The target is a bacterial transcriptional regulator of the ArsR family, possibly represented here by a single domain. The site spans its β-strands, the neighboring loops and the edge of a helix, and the binder is an antibody Fv.

Target sequence: MAHLDRVFHSLSDGTRRAIIAQLACGPASISDLAQRHHMALPSFMKHIRVLEESEIVVSRKTGRVRMCELRPDALTAAQGWLEQERRIWETRLNQLDAFVETLAAKENTRGHK

Starting design: VH: EVQLVQSGAEVKKPGASVKVSCKASGYTFTDYYMYWVRQAPGQGLEWIGEINTLSDRTNFNEKFKSRATLTVDTSTSTAYLELSSLRSEDTAVYYCARGYYLSYWGQGTLVTVSS VL: DIQMTQSPSSLSASVGDRVTITCKASQNVGTKLAWFQQKPGKAPKGLIRSADTLQSGVPSRFSGSGSGTDFTLTISSLQPEDFATYYCQQYDYIEWTFGQGTKVEIK

Co-folded model of the target and the binder:
């Protein structure tokens, strides 16, 4: 699975987006994150695994506690793709607008009397 | 292109402090943590700590925690390492590095501590 | 706290040789293991991340393997530009630690 696909798959779930929002405020332990979600621990850990495999979240141990945090560059590929698509759309809309103006000018010179 | 340009070499006496700068360019400074690693002459690599350039949150190697300070100035895209109470064993090349996988490194700053 | 022990500490090899460097972690670090190359007078360069994933621009003669506590860096056919010191690094624990290094000399 390509990295970009994994990122968008991770973002497609409301629980995972909520986890990301929480981690945007700072690192949190696995136990703290689990307590804030109304979900069985095995299901919660599946979400963390998806986020970690897509490289949106990283976890590291300190003693017996595993801390999660958001990777600062996690969404760069998705952001870049979205920005590129927006630029393509803007270019095509500008070209269509110019074409429509050309058609309007032609009808005005041919149809007006 | 990504560049990390560090301040020049320093010579210090024991007990003094040093502040090494790392100016970043070619990317959005707050998108990546900055990491600091040192290498004593003829020795291996030693992680000093890290700073989240957006939040200022830090983590340190326990060995340096009482003497090291990591800061950033986002308006100039510059990270700083300050190490106080210098000893002769702090003589090393100090590197900044960007990103979780340490993919980009500064050129290094030699700090020499001698009486 | 996590010790990373490399073997050997140094080695000499000829161009074309297969070189193997090992790294042992004192505790399980999963696959969060990186390898770096450092030439004299220069900053380290990332070679491998996640135990087996080549960094961008790294020649395919470099490979990594392992998980848990035992890891290997392999150079399948040693080239003159591979003369360097190699370091492993774990990043599963917040306090990142590096191995002591393996110096590879070309003879």
């Amino acid at each position: 699975m390509a990295h970009l696909d994994r990122v968008f798959h991770s973002l497609s779930d409301g629980t995972r987006r909520a986890i990301i929002a929480q981690l945007a405020c700072g690192p949190a332990s696995i136990s703290d994150l689990a307590q804030r979600h109304h979900m069985a621990l095995p299901s919660f850990m599946k979400h963390i695994r998806v986020l970690e495999e897509s490289e949106i979240v990283v976890s590291r141990k300190t003693g017996r506690v595993r801390m999660c945090e958001l990777r600062p560059d996690a969404l760069t590929a998705a952001q870049g793709w979205l920005e590129q698509e927006r630029r393509i759309w803007e270019t095509r809309l500008n070209q269509l607008d110019a074409f429509v103006e050309t058609l309007a000018a032609k009808e005005n010179t041919r149809g007006h009397k | 292109e990504v560049q990390l340009v560090q301040s020049g070499a320093e010579v210090k006496k024991p007990g003094a402090s040093v502040k090494v700068s790392c100016k970043a360019s070619g990317y959005t400074f707050t998108d990546y943590y900055m990491y600091w690693v040192r290498q004593a002459p003829g020795q291996g690599l030693e992680w000093i700590g890290e700073i989240n350039t957006l939040s200022d949150r830090t983590n340190f190697n326990e060995k340096f925690k009482s003497r090291a300070t990591l800061t950033v100035d986002t308006s100039t895209s510059t990270a700083y390492l300050e190490l106080s109470s210098l000893r002769s064993e702090d003589t090393a090349v100090y590197y900044c590095a960007r990103g979780y996988y340490l993919s980009y490194w500064g050129q290094g700053t030699l700090v020499t501590v001698s009486s | 706290d996590i010790q990373m022990t490399q073997s050997p500490s140094s080695l000499s090899a000829s161009v074309g040789d297969r070189v193997t460097i090992t790294c042992k972690a004192s505790q399980n670090v999963g696959t969060k293991l990186a390898w770096f190359q450092q030439k004299p007078g220069k900053a380290p360069k990332g070679l491998i991340r996640s135990a087996d994933t080549l960094q961008s621009g790294v020649p395919s003669r470099f490979s990594g393997s392992g998980s848990g506590t035992d890891f290997t860096l392999t150079i399948s056919s040693l080239q003159p530009e591979d003369f360097a010191t190699y370091y492993c690094q774990q990043y599963d624990y917040i306090e990142w630690t590096f191995g002591q290094g393996t110096k590879v000399e070309i003879k």

Binder residues carry the prefix H: (heavy chain) or L: (light chain) and are numbered sequentially along each chain, while target residues have no prefix. All structures and effects on binding are computational judgments of a predicted interface, and none is measured. Each mutant is made from, and compared with, the best design so far, called the baseline.

In the starting model, L:Asp92 and L:Ile94 form backbone hydrogen bonds with Lys61, and L:Lys32 reaches Glu52 and the Ser59 backbone. H:Glu50 pairs with Arg60, while CDR-H1 and CDR-H3 meet Val58 and the stretch from Glu69 to Asp73.

Upon mutations H:D31E, H:Y33F and L:I94L, the complex is predicted to form about as readily, and the baseline stands. H:Phe33 lacks the hydroxyl that bonded to Glu69 but still packs on Pro72, and H:Asn52 now bonds to Glu69. H:Glu31 trades a backbone bond with Asp73 for one to Arg71, and L:Leu94 loses Thr62. These and nearby exchanges may roughly cancel.

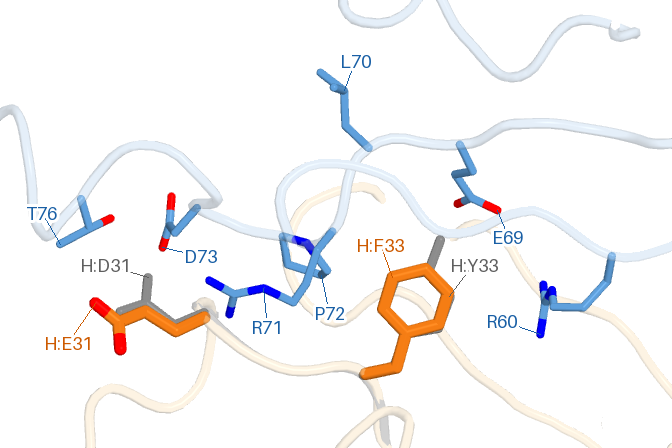
H:Y33F and H:D31E near Glu69, Pro72 and Asp73, with the old binder laid onto the new pose, old side chains gray, new ones orange and target residues blue. Throughout, dashed lines are the polar contacts of just the one model drawn; the discussion ignores those that don't recur across predictions.

Taken together, H:D31G and H:Y100M appear to favor predicted binding, and this mutant becomes the baseline. H:Gly31 keeps the backbone bond to Asp73, and H:Met100 packs on Val58 and Arg71 as the tyrosine did. The unchanged contacts do not explain the gain, although removing a carboxylate beside Asp73 could relieve repulsion.

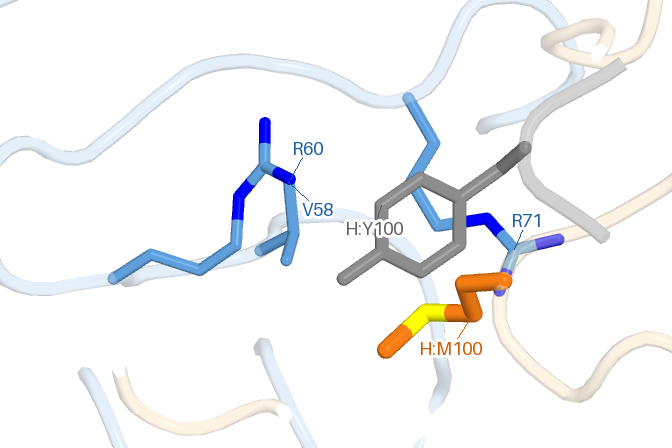
H:Y100M with Val58, Arg60 and Arg71.

In the H:Y101V, L:R49P mutant, the modelled interaction is greatly weakened, and both mutations are dropped. In the baseline, H:Tyr101 only grazes Glu55 and Arg71, and L:Arg49 only grazes Glu55. The mutant cannot be placed reliably on the target. Proline in the framework might distort the support for the binding loops, but its effect is not separable from the valine's.

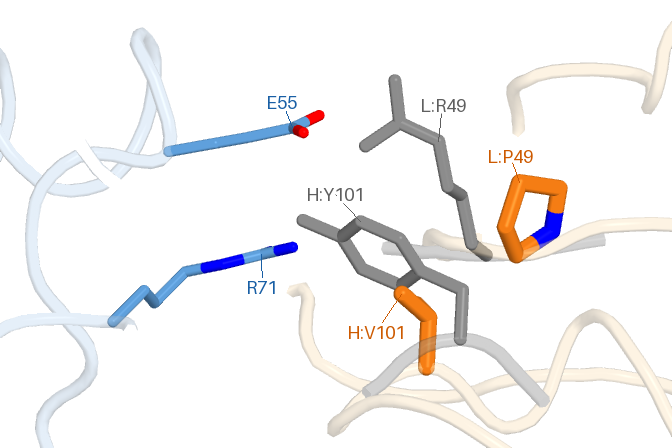
H:Y101V and L:R49P, laid onto the earlier pose, with Glu55 and Arg71.

Upon H:L54N, L:K32R and L:D92E, the complex is predicted to form far less readily, so the baseline is retained. H:Leu54 has no stable contact, whereas L:Lys32 engages Glu52 and Ser59, and L:Asp92 engages Lys61 and Arg66. Both light-chain mutations conserve charge while lengthening the side chain. No dependable pose emerges to show what goes amiss.

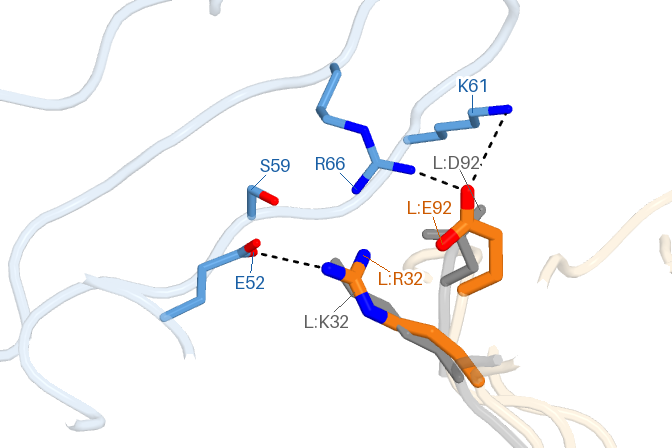
L:K32R and L:D92E with Glu52, Ser59, Lys61 and Arg66.

As a set, H:T28N, H:Y32D and L:D92E are computed to favor binding, and all are carried forward. H:Asn28 bonds to Asp73, which the threonine did not steadily reach. H:Asp32 replaces ring packing on Asp73 with a salt bridge to Arg71. L:Glu92 keeps the Lys61 backbone bond and the Arg66 salt bridge, and adds packing on Lys61. H:Gly31 loses its bond to Asp73, but improved charge pairing may outweigh this.

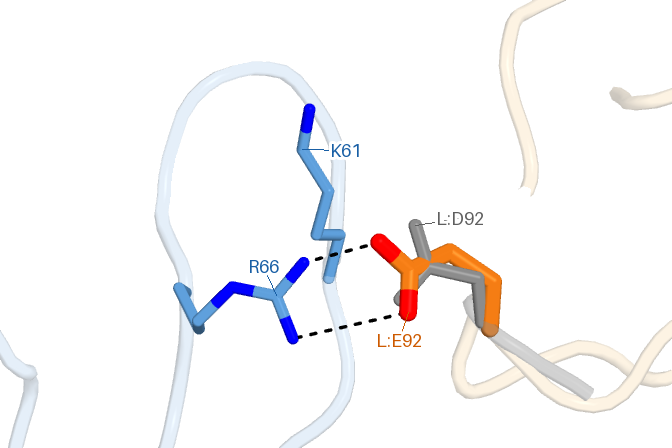
L:D92E with Lys61 and Arg66.

In the H:L54N, L:K32R, L:W96S mutant, the predicted interaction is greatly strengthened, giving a new baseline. H:Asn54 packs on Pro72 as the leucine now did, and L:Arg32 keeps the Ser59 backbone bond while giving up Glu52. L:Trp96 only brushed Arg60, and the serine makes no stable contact. Removing the indole may make room around Arg60, which gains a hydrogen bond from H:Tyr35 and packing from H:Met100 as the latter leaves Arg71. This design contains every mutation of the unfavorable H:L54N, L:K32R, L:D92E set, so their effect evidently depends on context.

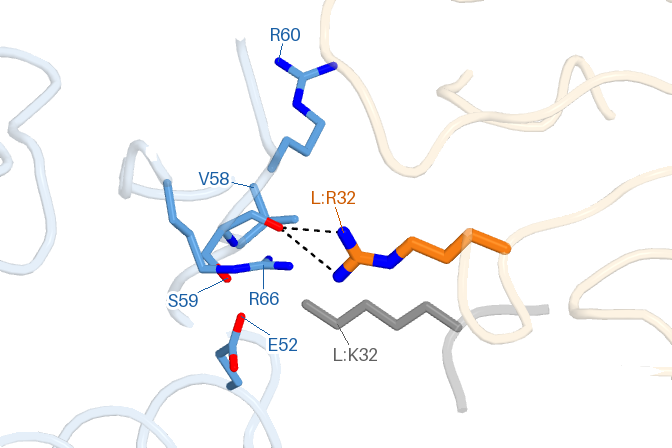
L:K32R with Glu52, Ser59, Arg60 and Arg66.

Upon H:G31V and L:Y93N, the complex is expected to form less readily, and neither is kept. H:Val31 packs on Asp73 and restores the backbone bond to it, and L:Asn93 still lies against Lys61. The contacts offer no clear cause, though asparagine has less surface than tyrosine to cover the lysine's aliphatic stem.

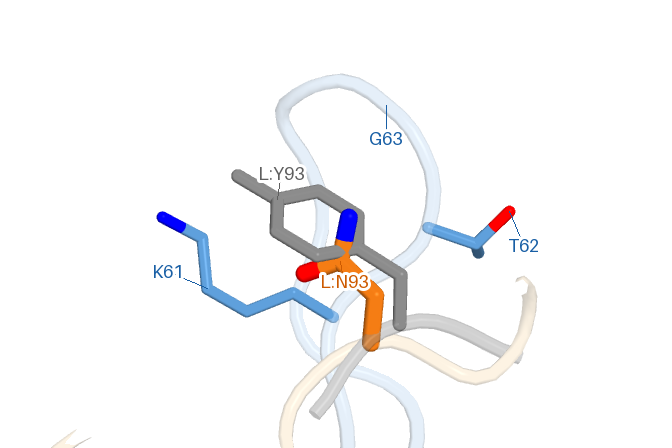
L:Y93N with Lys61, Thr62 and Gly63.

In combination, H:Y33H, H:N54Y and L:Y93W appear to disfavor computed binding, leaving the baseline unchanged. H:Tyr54 extends its packing to Asp73, and L:Trp93 to Thr62. However, the shorter H:His33 loses the bond to Glu69, and H:Met100 leaves Arg60. Added aromatic surface at the margins seems not to repay these central losses.

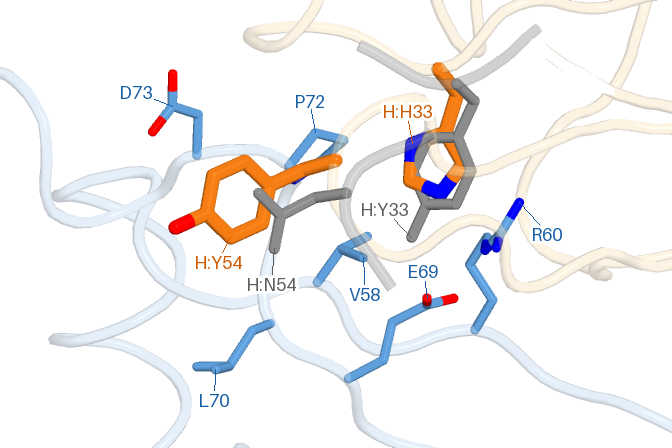
H:Y33H and H:N54Y with Glu69, Pro72 and Asp73.

In the H:Y33M, H:N59Y mutant, the modelled interaction is much weaker, and the pair is set aside. H:Met33 retains Pro72 but not the bond to Glu69, and H:Met100 again loses Arg60. H:Tyr59, replacing an asparagine that skimmed Arg60, supplies its own bond to Glu69. Since phenylalanine was tolerated earlier, a six-membered ring at H:33 may matter beyond its hydroxyl.

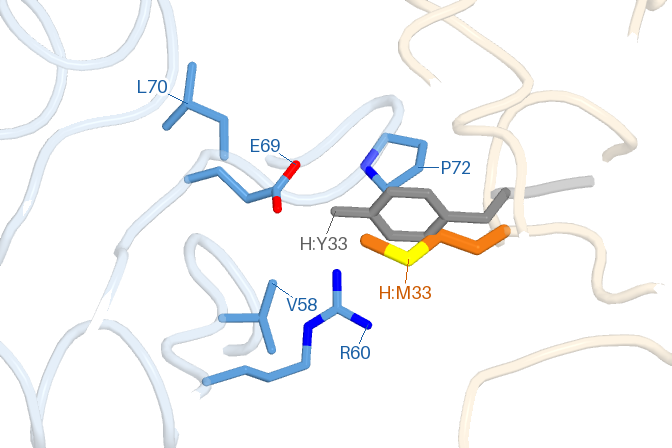
H:Y33M with Arg60, Glu69 and Pro72.

Upon H:T30F and L:I94L, the complex is predicted to form less readily, so the baseline holds. H:Phe30, like the threonine, hardly meets the target. L:Leu94 keeps Arg60 and the Lys61 backbone bond but again loses Thr62, suggesting that isoleucine's branching fits better. The same leucine appeared in a neutral mutant, so its share of the cost is uncertain.

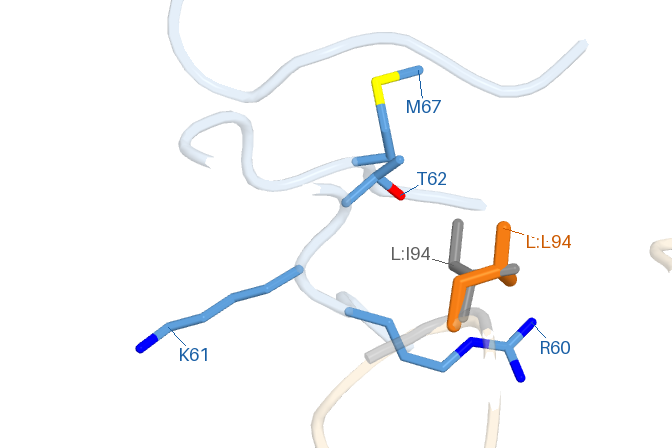
L:I94L with Arg60, Lys61 and Thr62.

Taken together, H:R57Y, L:R32F and L:Y93D strongly disfavor predicted binding and are not adopted. H:Tyr57 packs on Pro27 as the arginine did. L:Phe32 has no side-chain donor for the Ser59 backbone and loses stable contact, while L:Asp93 largely withdraws from Lys61. A looser light-chain hold on this strand is the likely cause.

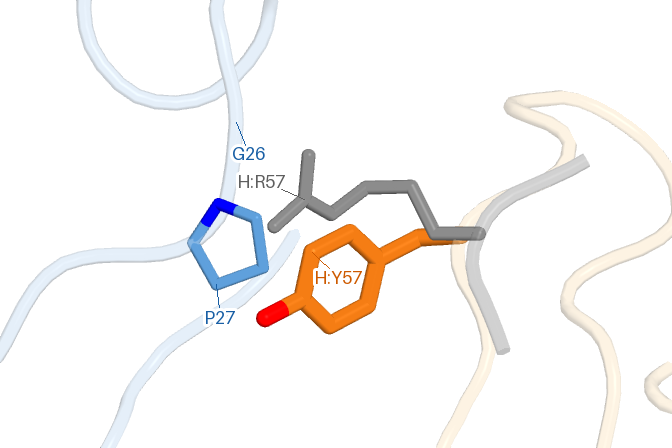
H:R57Y with Gly26 and Pro27.

In the H:G31F, L:R32E mutant, the computed interaction is greatly weakened, and the baseline remains. H:Phe31 gains packing on Asp73 and Thr76, but L:Glu32 loses the Ser59 bond and finds no partner, even with Arg66 nearby. This position seems to need a hydrogen-bond donor more than a charge complementary to Arg66.

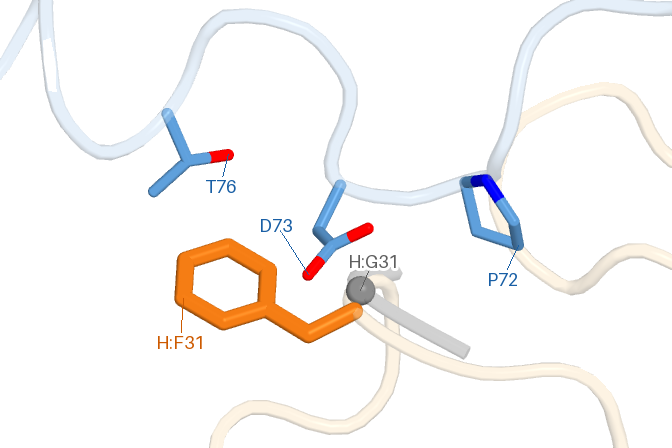
H:G31F with Pro72, Asp73 and Thr76.

Upon H:T30Y, H:M100Y and L:E92M, the complex is expected to form far less readily, and all are discarded. H:Thr30 is peripheral, but H:Met100 packs on Val58 and Arg60, and L:Glu92 pairs with Arg66. The mutant has no trustworthy pose. Methionine cannot form that salt bridge, and tyrosine, though accommodated at H:100 in the starting design, may fit the altered surroundings poorly.

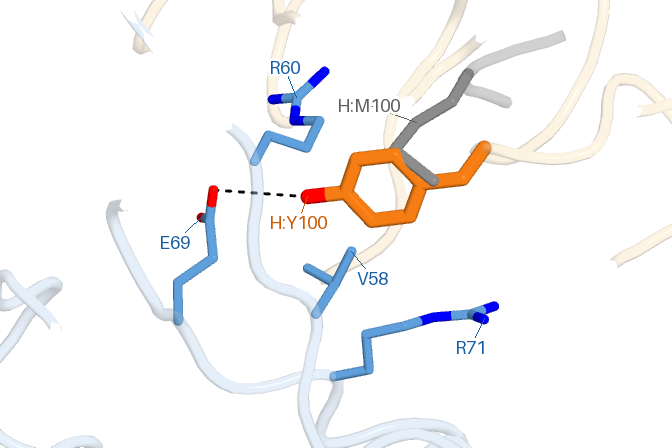
H:M100Y with Val58, Arg60 and Arg71.

As a pair, L:E92W and L:Y93D appear to disfavor modelled binding, and the baseline is kept. L:Trp92 retains the backbone bond and packs on Arg60, Lys61 and Arg66, but forfeits the Arg66 salt bridge. L:Asp93 forms a salt bridge with Lys61. An acid at L:92 beside a ring at L:93 seems preferable to the reverse.

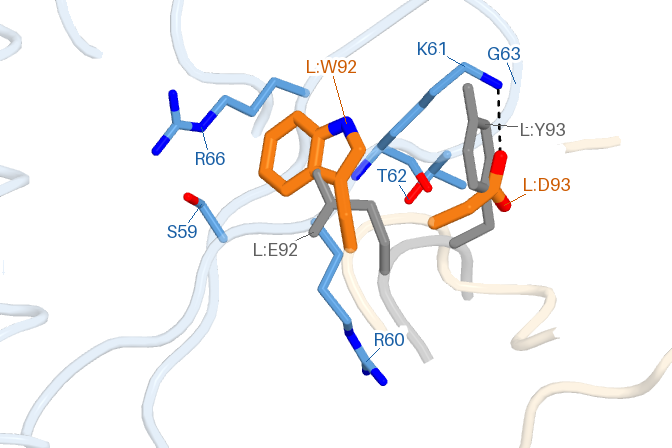
L:E92W and L:Y93D with Arg60, Lys61 and Arg66.

In the H:E50P, H:N52S, H:N54D mutant, the predicted interaction is much weaker, so none is retained. In the baseline, H:Glu50 pairs with Arg60 and both asparagines rest on Pro72. No reliable complex is obtained. Proline removes the charge partner of Arg60 and may disturb the strand leading into CDR-H2, while H:Asp54 would add negative charge near Asp73.

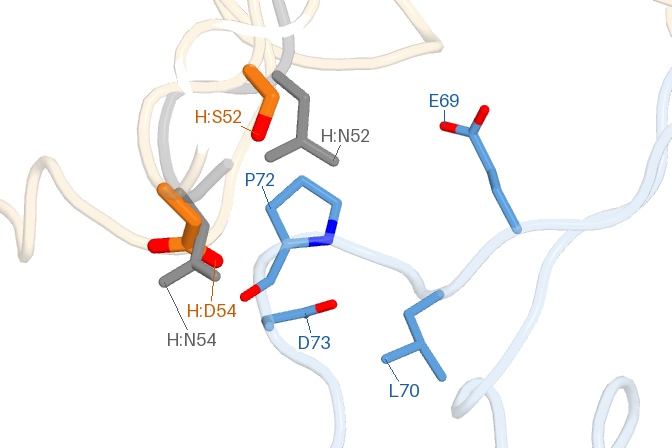
H:N54D and H:N52S, laid onto the earlier pose, with Glu69, Pro72 and Asp73.

Upon H:D32M, H:N59W and L:Y91E, the complex is computed to form far less readily, and the baseline stands. All the replaced residues touch the target only lightly, including H:Asp32, which no longer holds its Arg71 salt bridge. H:Met32 packs on Pro72, H:Trp59 bonds to Thr62, and L:Glu91 remains marginal to Arg60. The binder shifts, with H:Tyr33 leaving Glu69 and Pro72 for Pro27, so the new contacts apparently come at the expense of established ones.

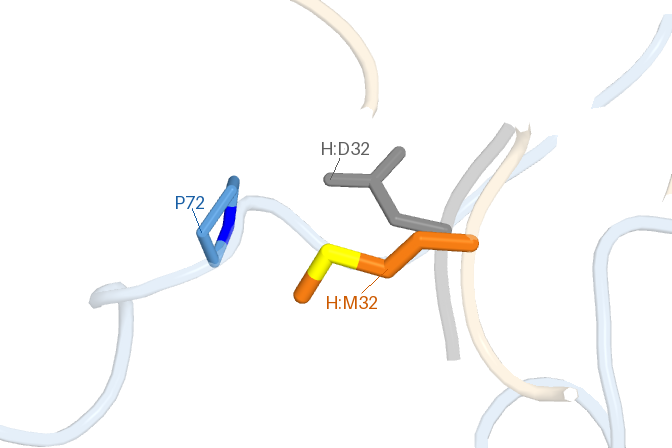
H:D32M with Pro72, the old binder laid onto the new pose.

Taken together, H:D32M and L:Y93E strongly disfavor predicted binding and are dropped. H:Met32 scarcely meets the target, and L:Glu93 loses the tyrosine's packing on Lys61 without forming a salt bridge. H:Gly31 regains its Asp73 bond, but H:Asn52 and H:Asn54 leave Pro72, and H:Met100 leaves Arg60. The loosening thus extends well beyond the mutated positions.

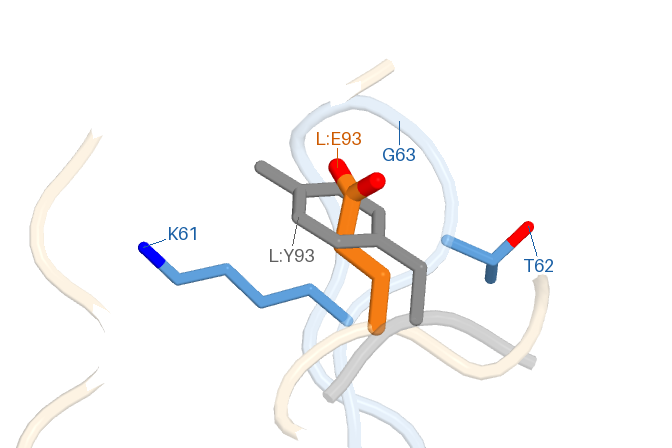
L:Y93E with Lys61, Thr62 and Gly63.

In the H:G31L, L:Y93F mutant, the modelled interaction is essentially preserved, and the baseline is unchanged. H:Leu31 adds packing on Asp73 and Thr76 without evident benefit. L:Phe93 packs on Lys61 as tyrosine does, suggesting that the hydroxyl is dispensable.

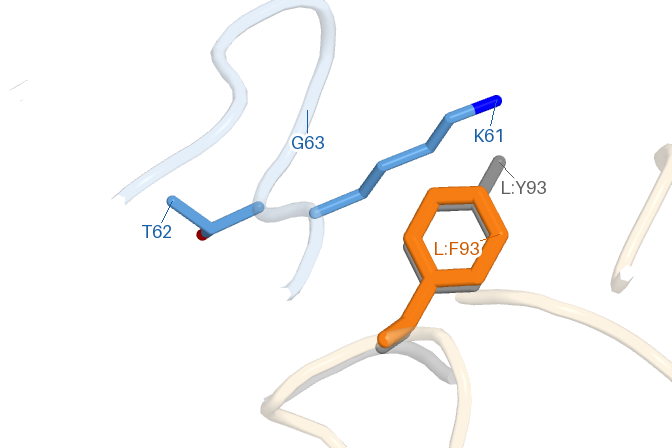
L:Y93F with Lys61, Thr62 and Gly63.

The best design overall carries H:T28N, H:D31G, H:Y32D, H:L54N, H:Y100M, L:K32R, L:D92E and L:W96S. Its interface is modelled with confidence, and it is predicted to bind far better than the starting design.

Final design: VH: EVQLVQSGAEVKKPGASVKVSCKASGYNFTGDYMYWVRQAPGQGLEWIGEINTNSDRTNFNEKFKSRATLTVDTSTSTAYLELSSLRSEDTAVYYCARGMYLSYWGQGTLVTVSS VL: DIQMTQSPSSLSASVGDRVTITCKASQNVGTRLAWFQQKPGKAPKGLIRSADTLQSGVPSRFSGSGSGTDFTLTISSLQPEDFATYYCQQYEYIESTFGQGTKVEIK

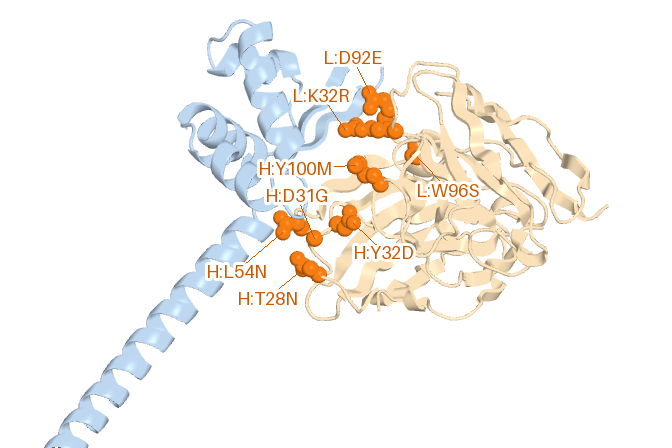
The final complex, with the target pale blue, the binder pale orange and side chains that differ from the start as orange spheres.

The predictions favor a binder that holds the Ser59 to Thr62 strand with its light chain. This calls for a long donor such as arginine or lysine at L:32, an acid at L:92 facing Arg66, tyrosine or phenylalanine at L:93 against Lys61, and isoleucine at L:94, with the backbone bonds to Lys61 intact. Arg60 is best surrounded by H:Glu50, H:Tyr35 and a flexible H:Met100, an arrangement that appears alongside a small residue at L:96. H:Tyr33 bridges Glu69 and Pro72, supported by asparagines at H:52 and H:54.

Because the mutations come in groups, these preferences remain inferences. The predictions argue against mutants that remove the L:32 donor or the L:92 acid, place acids at L:93, put methionine at H:32, or introduce proline at H:50 or L:49. Extra bulk at H:30, H:31, H:54 or H:59 brings no predicted gain, even where it adds contacts.